# Inhibitor of vertebrate lysozyme: minibinder design notes

The target is inhibitor of vertebrate lysozyme from Acetobacteraceae, a bacterial protein that blocks lysozyme. The sequence shown may be one domain of it.

Target sequence: MNITRLIPALLACAAFQAASAATPPTTADLANMQGFRQAYQAMVTLPSWVMTAHATSVPVSDLSIEGKSYLLGHMCRQHDCAAEQLEVVFAKDHSAAWGLLSIKRNGPLKQDFLGEPDAEMQKILLKAYQDNNPAD

The site combines the helix and loop residues from Gln41 to His54 with a loop running from Arg77 to Asp80. Leu46, Trp49 and Met51 offer greasy surface, Ser48 offers polar groups, and Arg77 brings positive charge.

The binder is a 67-residue minibinder that covers this site mostly with its strands.

Starting design: PIERYFPYNDEFMLIVSFDPEYGEGYVVFAHMIGKKVPDFETLPITKDSSIEDILRRFREWVERQEQ

Predicted starting complex, target first:
């Protein structure tokens, strides 16, 4: 009958431990996360799944370029991942995001760079697409 | 899959994205500033969703943006 006297302090300690061991956020979750959302929204437009990050996505991974830190992610249209995909790179300092939208629907592959990536970033995004689509 | 765009005045848009094969999709309540959409809300829908309820929710959302 005295089960309601659990100590609140134990929950706070558990929260710290969970944060240190957490799996990286998915790409879609990161795109909506404080700090990253503004950079993502500055990069994207249509279609709606890209604009809203309403997608099947994978956890982001760390990417280092000349000593600066980035996060690399991948998303695709739900139920239609082969046809519409987005590779995205986020600067960890929240300054920008860059993307490669790849659409292969009833025709040849069409690719559009988002966020005006420079030549090095374009190569990184294209390699990420190839790594996710080895048969292409 | 289908995607349709329904402008509402100069600043707002209702977007419908639906996959007939799976009988589901979503709508997006969008606030357009130029070519950007800084504010939006999504609402899941199915083939049984009420168009009247969606439009009512959209109108209410727009009113909150204008405050």
């Amino acid at each position: 009958m005295n089960i309601t006297r659990l100590i609140p302090a134990l929950l706070a300690c558990a929260a710290f431990q969970a944060a240190s061991a957490a799996t990286p956020p998915t790409t879609a979750d990161l795109a909506n996360m404080q700090g990253f959302r503004q950079a993502y929204q500055a990069m994207v437009t249509l279609p709606s799944w890209v604009m809203t990050a309403h997608a099947t996505s994978v956890p982001v991974s760390d990417l280092s370029i000349e000593g600066k830190s980035y996060l690399l992610g991948h998303m695709c249209r739900q139920h239609d991942c082969a046809a519409e995909q987005l590779e995205v790179v986020f600067a960890k300092d929240h300054s920008a995001a860059w993307g490669l939208l790849s659409i292969k629907r009833n025709g040849p592959l069409k690719q559009d760079f988002l966020g005006e990536p420079d030549a090095e970033m374009q190569k990184i995004l294209l390699k990420a697409y190839q790594d996710n689509n080895p048969a292409d | 899959p289908i995607e349709r765009y329904f402008p509402y005045n100069d600043e707002f848009m209702l977007i419908v994205s639906f996959d007939p094969e799976y009988g589901e999709g979503y709508v997006v309540f969008a606030h357009m500033i130029g070519k950007k959409v800084p504010d939006f809300e999504t609402l899941p829908i199915t083939k049984d969703s009420s168009i009247e309820d969606i439009l009512r929710r959209f109108r209410e959302w727009v009113e909150r943006q204008e405050q």

All structures and outcomes here are computed; nothing is measured. Each candidate is compared with the incumbent, the best design so far, which at first is the starting design.

## Glu3Ser + Ile15Asp + Tyr22Trp

In the incumbent, binder Glu3 on strand 1 hydrogen-bonds to target Ser48, through both its side chain and its backbone. Ile15 on strand 2 only grazes Leu46, Ser48 and Met51, while Tyr22, in a loop, packs against His79.

What this candidate does to binding, relative to the incumbent, is predicted to be a large reduction, so none of it is kept. The model cannot place the altered residues reliably, so their new contacts are unreadable. A likely contributor is Asp15, which puts a charge near greasy Leu46 and Met51, but the mutations are not separated.

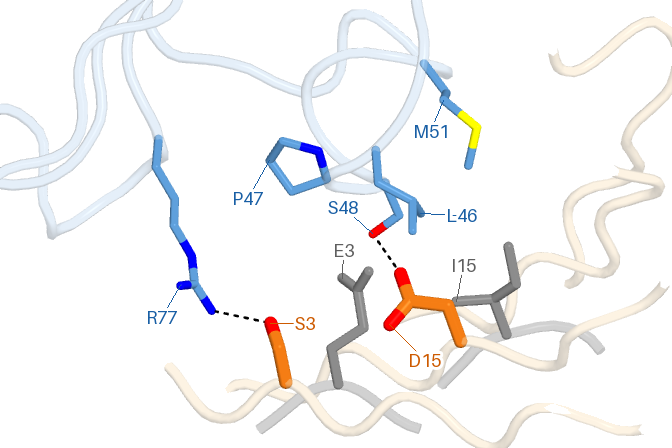
Close-up of Glu3Ser and Ile15Asp with target residues Leu46, Pro47, Ser48, Met51 and Arg77; the old side chains are gray, the new ones orange and the target's residues blue. Throughout, dashed lines are the polar contacts of just the one model drawn; some don't hold up in repeat predictions, and the text doesn't count them.

## Thr42Ser + Val62Ile

Binder Thr42, on strand 4, lightly brushes target Thr52. Val62, on helix 1, has no steady contact with the target.

If both mutations are made, the binder is predicted to bind better. Both are carried forward in the new incumbent. Neither new side chain holds the target steadily; instead, the unchanged Phe40 now also packs on Gln41 and Met51. The contacts do not show which mutation matters, or why.

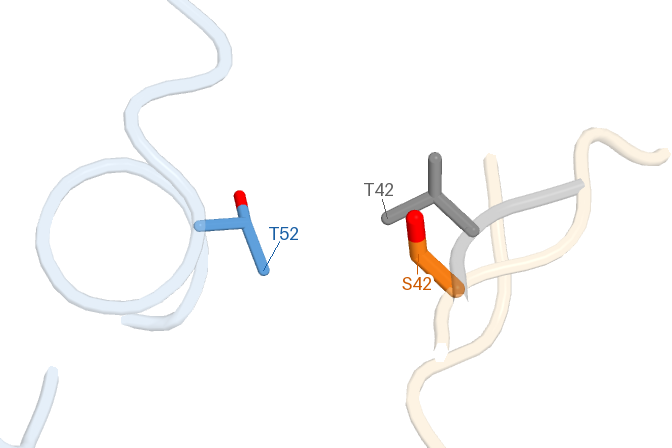
Close-up of Thr42Ser with target residue Thr52.

## Val28Leu

Binder Val28 sits on strand 3 and packs on target Thr52.

The target is expected to associate far less readily with this candidate than with the incumbent, which stays. Leu28 still packs on Thr52 and adds Met51, so lost contact is not the explanation. Leucine is bulkier than valine, and perhaps there is little room for it here.

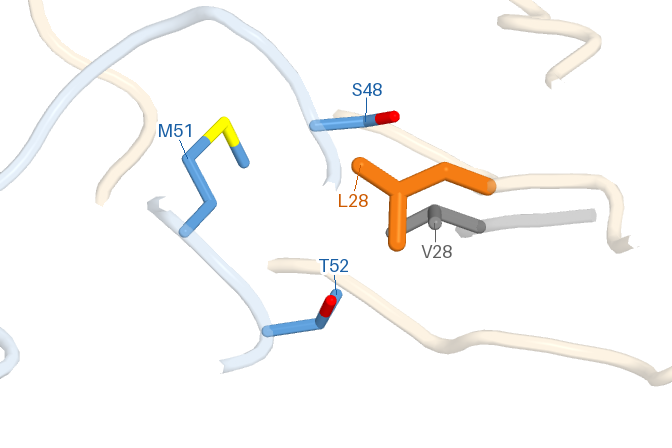
Close-up of Val28Leu with target residues Ser48, Met51 and Thr52.

## Pro1Thr + Glu24Gln

Pro1, at the start of the binder, packs on target Arg77. Glu24, on strand 3, hydrogen-bonds to His79.

In the model, this pair renders the binder much less sticky toward the target, and the incumbent is unchanged. Thr1 still packs on Arg77, but Gln24 has no steady contact, and the unchanged Lys36 loses its hydrogen bond to the backbone of Ala42. Glutamine lacks glutamate's negative charge, which may weaken the hold on His79.

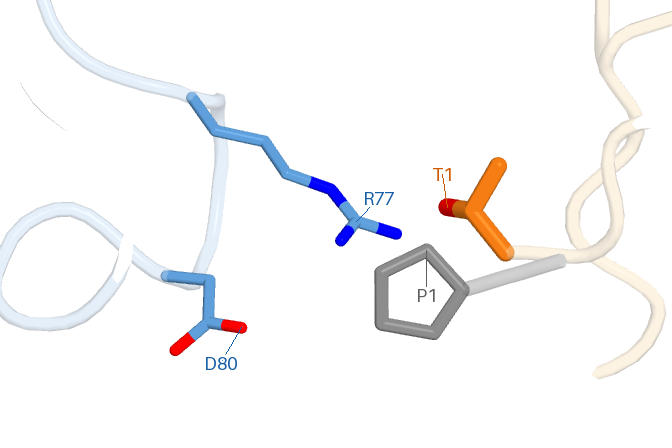
Close-up of Pro1Thr with target residues Arg77 and Asp80.

## Ile2Leu + Tyr22Leu + Lys36Tyr

Binder Ile2, on strand 1, barely reaches target Arg77. Tyr22 packs on His79, and the Lys36 side chain, on strand 4, hydrogen-bonds to the backbone of Ala42.

Checked in silico, the trio looks like a binder downgrade, and it is dropped. Leu2 and Leu22 keep their predecessors' contacts, whereas Tyr36 loses the one to Ala42. Tyrosine lacks lysine's charged amine, a possible factor, though the blame cannot be assigned to one mutation.

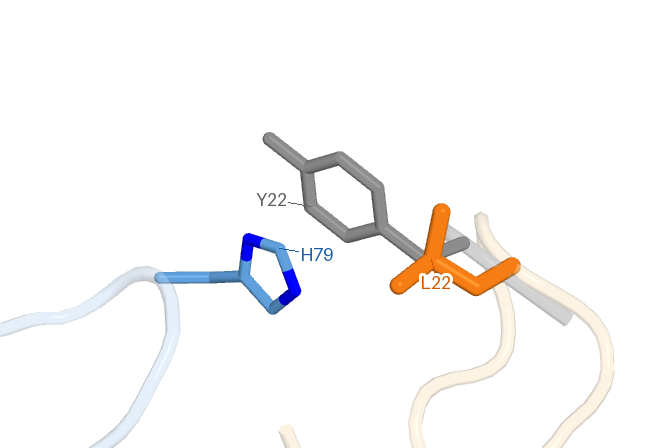
Close-up of Tyr22Leu with target residue His79.

## Tyr26Ser

Binder Tyr26, in the middle of strand 3, packs on target Ser48 and His54. It also hydrogen-bonds to Ser48 and to the backbone of Trp49.

What this mutation does to binding, relative to the incumbent, is predicted to be a reduction, so Tyr26 stays. Ser26 has no steady contact, and Val28 and Lys36 lose theirs with Thr52 and Ala42. The likely reason is size: serine has no ring to cover this patch.

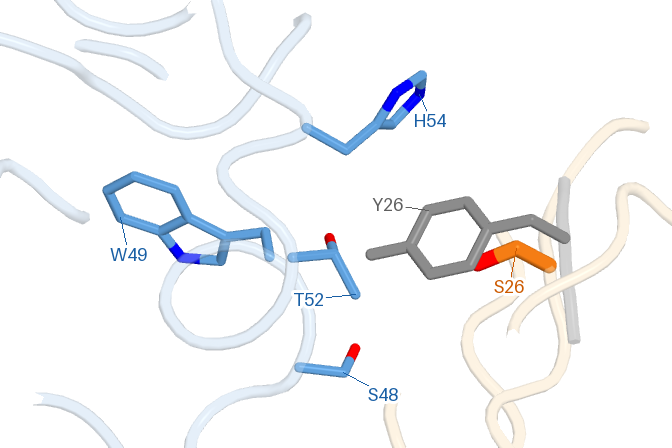
Close-up of Tyr26Ser with target residues Ser48, Trp49, Thr52 and His54.

## Ser17Pro + Tyr22His

Binder Ser17, on strand 2, lightly touches target Ser48 and Arg77, and Tyr22 packs on His79.

If these mutations are made, the binder is predicted to bind worse; the incumbent remains. His22 still packs on His79, while Pro17 keeps only a light touch on Ser48. Elsewhere, Met32 gains Leu46, but Pro1 loses Arg77 and Tyr26 loses Ser48. The losses fit the outcome without showing which mutation causes them.

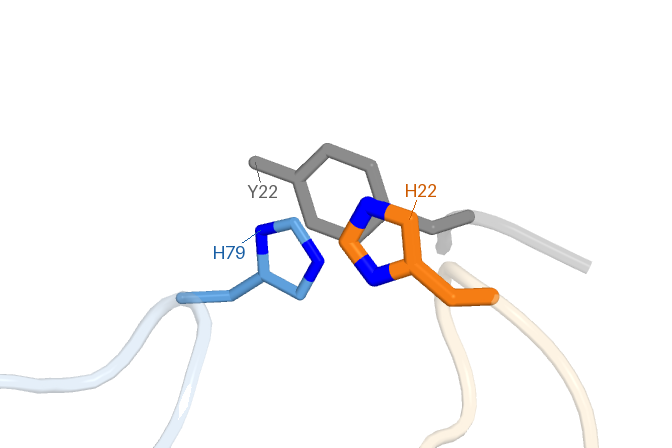
Close-up of Tyr22His with target residue His79.

## Ile15Val

In the current incumbent, binder Ile15 packs on target Met51.

The target is expected to associate less readily with this candidate, which is set aside. Val15 merely grazes Ser48, and Lys36 again loses Ala42. Valine is smaller than isoleucine, so it probably covers less of the greasy surface around Met51.

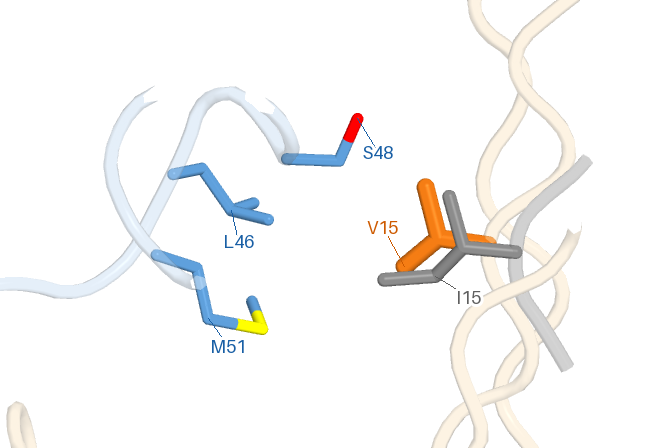
Close-up of Ile15Val with target residues Leu46, Ser48 and Met51.

## Glu24Ser

Here Glu24 is changed alone. In the incumbent it hydrogen-bonds to target His79.

In the model, serine renders the binder less sticky toward the target, and Glu24 is retained. Ser24 has no steady contact. It is shorter than glutamate and uncharged, either of which could explain the lost hold on His79.

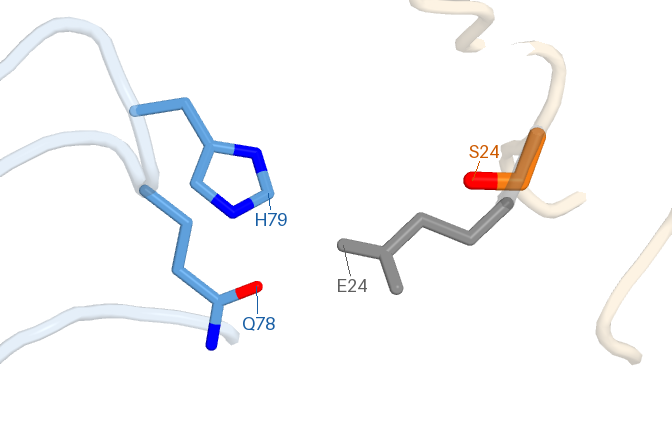
Close-up of Glu24Ser with target residues Gln78 and His79.

## Pro38Ile

Binder Pro38, on strand 4, has no steady target contact in the incumbent.

Checked in silico, Pro38Ile looks like a binder upgrade, and it joins Thr42Ser and Val62Ile in the new incumbent. Ile38 does not hold the target either. Met32 gains packing on Met51, while Lys36 loses its hydrogen bond to Ala42. These shifts do not clearly explain the gain.

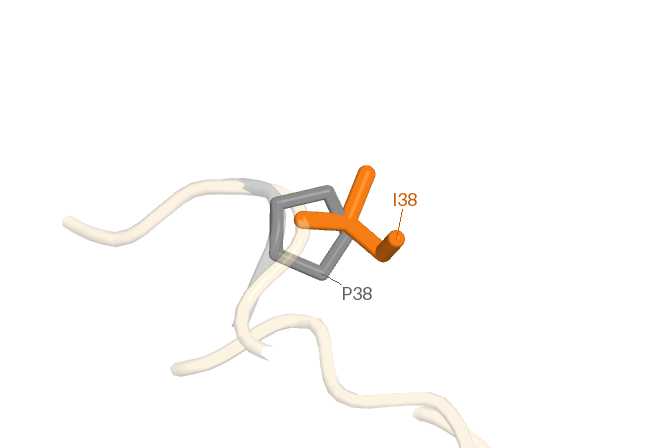
Close-up of Pro38Ile, where no target residue is close enough to be drawn.

## Lys35Gly + Phe40Leu

Binder Lys35, in a loop, hydrogen-bonds to target Thr45 through its backbone. Phe40, on strand 4, packs on Gln41, Met51 and Thr52.

What the pair does to binding, relative to the incumbent, is predicted to be a large reduction; neither mutation is kept. Gly35 retains the backbone hydrogen bond. Leu40 loses Thr52, and nearby Val37 loses Met51. Leucine is smaller than phenylalanine and has no ring, which may leave this end less well covered.

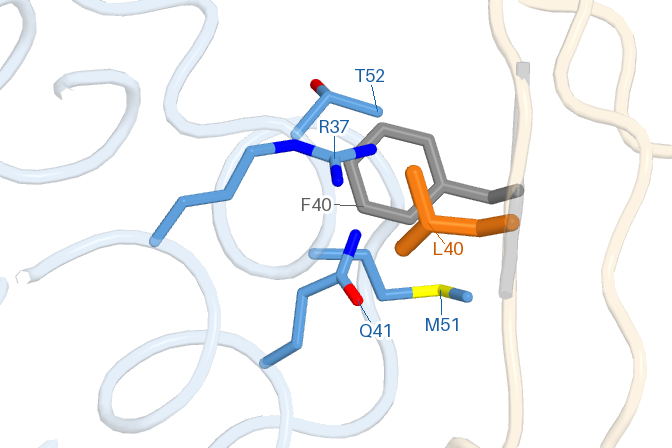
Close-up of Phe40Leu with target residues Arg37, Gln41, Met51 and Thr52.

## Tyr5Ile + Ser17Asp + Tyr26Phe

Binder Tyr5, on strand 1, packs on target Leu46. Ser17 barely meets Ser48. Tyr26 packs on Ser48 and His54, with hydrogen bonds to Ser48 and the backbone of Trp49.

If all these mutations are made, the binder is predicted to bind better, and all are carried forward. Ile5 still packs on Leu46. Asp17 gains a hydrogen bond to Ser48 and a salt bridge with Arg77, its negative charge matching arginine's positive one. Phe26 gives up the hydrogen bonds but packs on Ser48, Trp49 and His54. Asp17 is a plausible contributor, not a proven one.

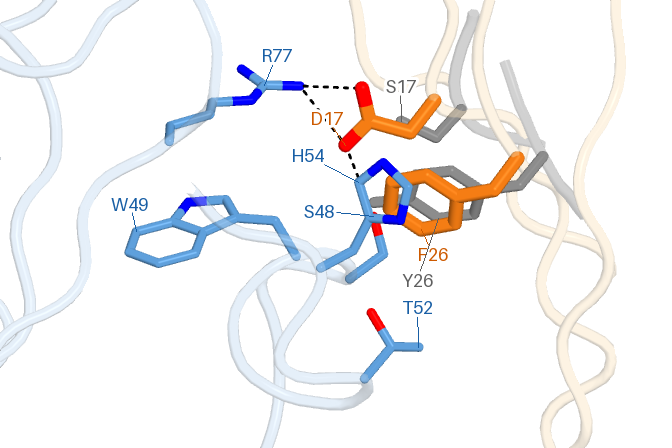
Close-up of Tyr26Phe and Ser17Asp with target residues Ser48, Trp49, Thr52, His54 and Arg77.

## Arg4Ile + Asp17Glu + Tyr22Thr

Binder Arg4, on strand 1, has no steady target contact. Asp17 holds Ser48 and Arg77, and Tyr22 packs on His79.

The target is expected to associate far less readily with this candidate, and the incumbent stands. Glu17 keeps both the hydrogen bond and the salt bridge. Thr22 loses His79, probably because it is small and has no aromatic ring, though Arg4Ile could also contribute.

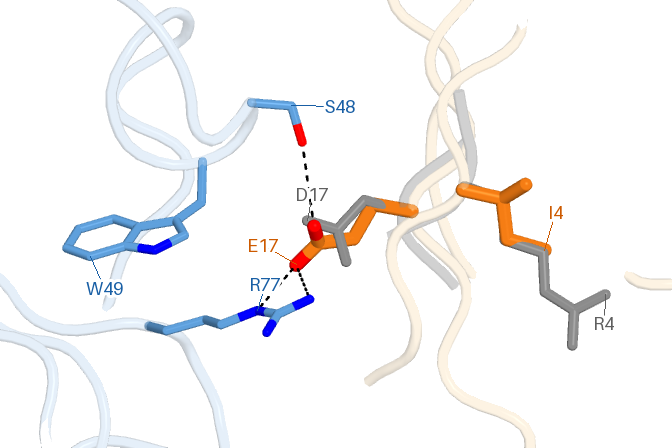
Close-up of Asp17Glu and Arg4Ile with target residues Ser48, Trp49 and Arg77.

## Ile2Thr + Ile5Phe

Binder Ile2 touches target Arg77 only lightly, and Ile5 packs on Leu46.

In the model, the pair renders the binder less sticky toward the target, so both isoleucines stay. Thr2 and Phe5 keep those contacts, but Pro1 loses Arg77 and Asp80, and Ile15 loses Ser48. Phenylalanine is larger than isoleucine and may disturb its neighbors, although Ile2Thr is not ruled out.

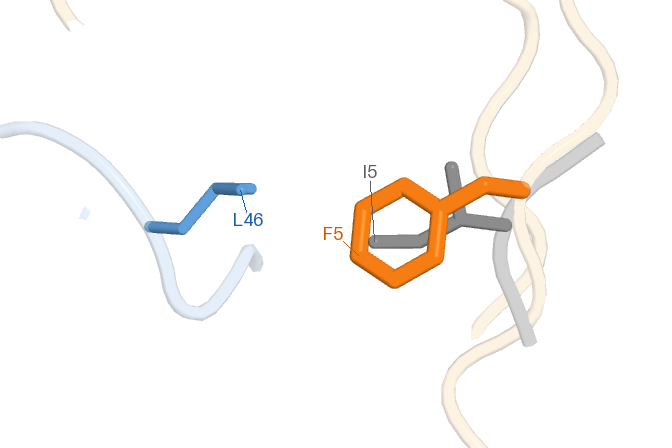
Close-up of Ile5Phe with target residue Leu46.

## Glu3Asp + Tyr22Thr

Binder Glu3 packs on target Pro47 and hydrogen-bonds to Ser48, side chain and backbone. Tyr22 packs on His79.

Checked in silico, this candidate looks like a severe binder downgrade and is rejected. Asp3 keeps its hydrogen bonds but loses Pro47, perhaps because it is shorter. Thr22 again loses His79. Pro1 and Ile5 also lose packing, and the two mutations' effects remain entangled.

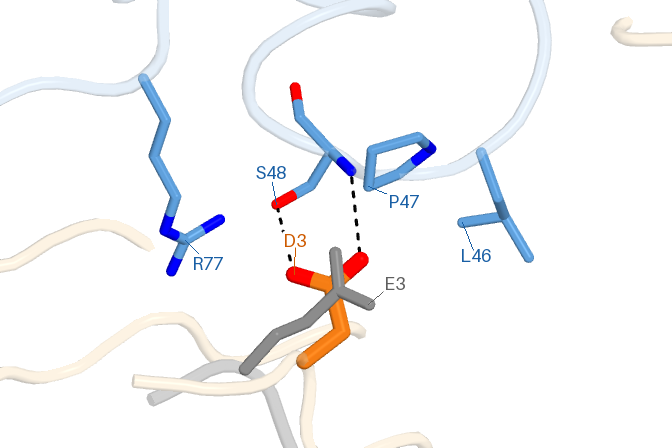
Close-up of Glu3Asp with target residues Leu46, Pro47, Ser48 and Arg77.

## Ile5Phe + Glu24Gln + Val37Ile

Binder Ile5 packs on target Leu46, Glu24 now only grazes His79, and Val37, on strand 4, packs on Thr45 and Met51.

What this trio does to binding, relative to the incumbent, is predicted to be a reduction, so it is not adopted. All the new side chains keep their predecessors' contacts. Ile15 loses Ser48, as it does in the other candidate with Phe5, so the larger ring may be at fault.

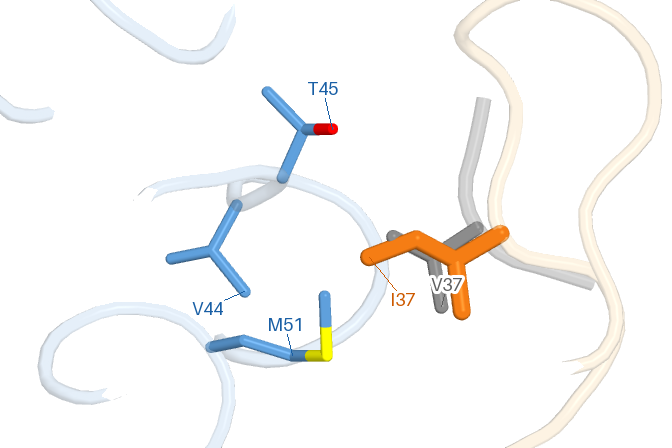
Close-up of Val37Ile with target residues Val44, Thr45 and Met51.

## The final design

The overall best is the incumbent carrying Thr42Ser, Val62Ile, Pro38Ile, Tyr5Ile, Ser17Asp and Tyr26Phe. It is predicted to bind far better than the starting design.

Final design: PIERIFPYNDEFMLIVDFDPEYGEGFVVFAHMIGKKVIDFESLPITKDSSIEDILRRFREWIERQEQ

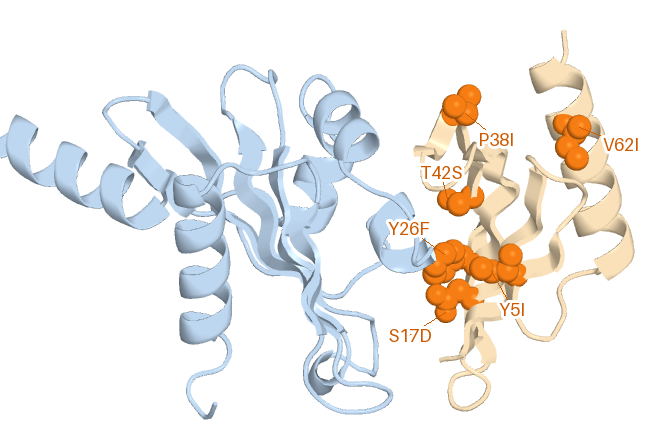
The whole final complex, with the target pale blue, the binder pale orange and the side chains that differ from the start shown as orange spheres.

## What this target wants from a binder

The predictions favor greasy side chains of the right size over the Leu46 to Thr52 surface. Position 15 prefers isoleucine to the smaller valine, and position 28 prefers valine to the bulkier leucine. Position 26 needs a ring: tyrosine and phenylalanine both serve, and serine does not. Phenylalanine at 40 and isoleucine at 5 look like the safer choices, though their replacements are tested only alongside other mutations.

Acids suit the polar and positive spots. Glu3 serves Ser48, and an acid at 17 can pair with Arg77. Glu24 is worth keeping near His79, since serine alone weakens predicted binding. Tyr22 is also best kept: threonine loses His79 in both of its candidates, each predicted to be far worse, but always with another mutation present.

Avoid placing a charge against the greasy patch, trimming side chains that cover it, or assuming that an extra contact means better binding. Val28Leu gains one and fares far worse in prediction, while Pro38Ile fares better without touching the target.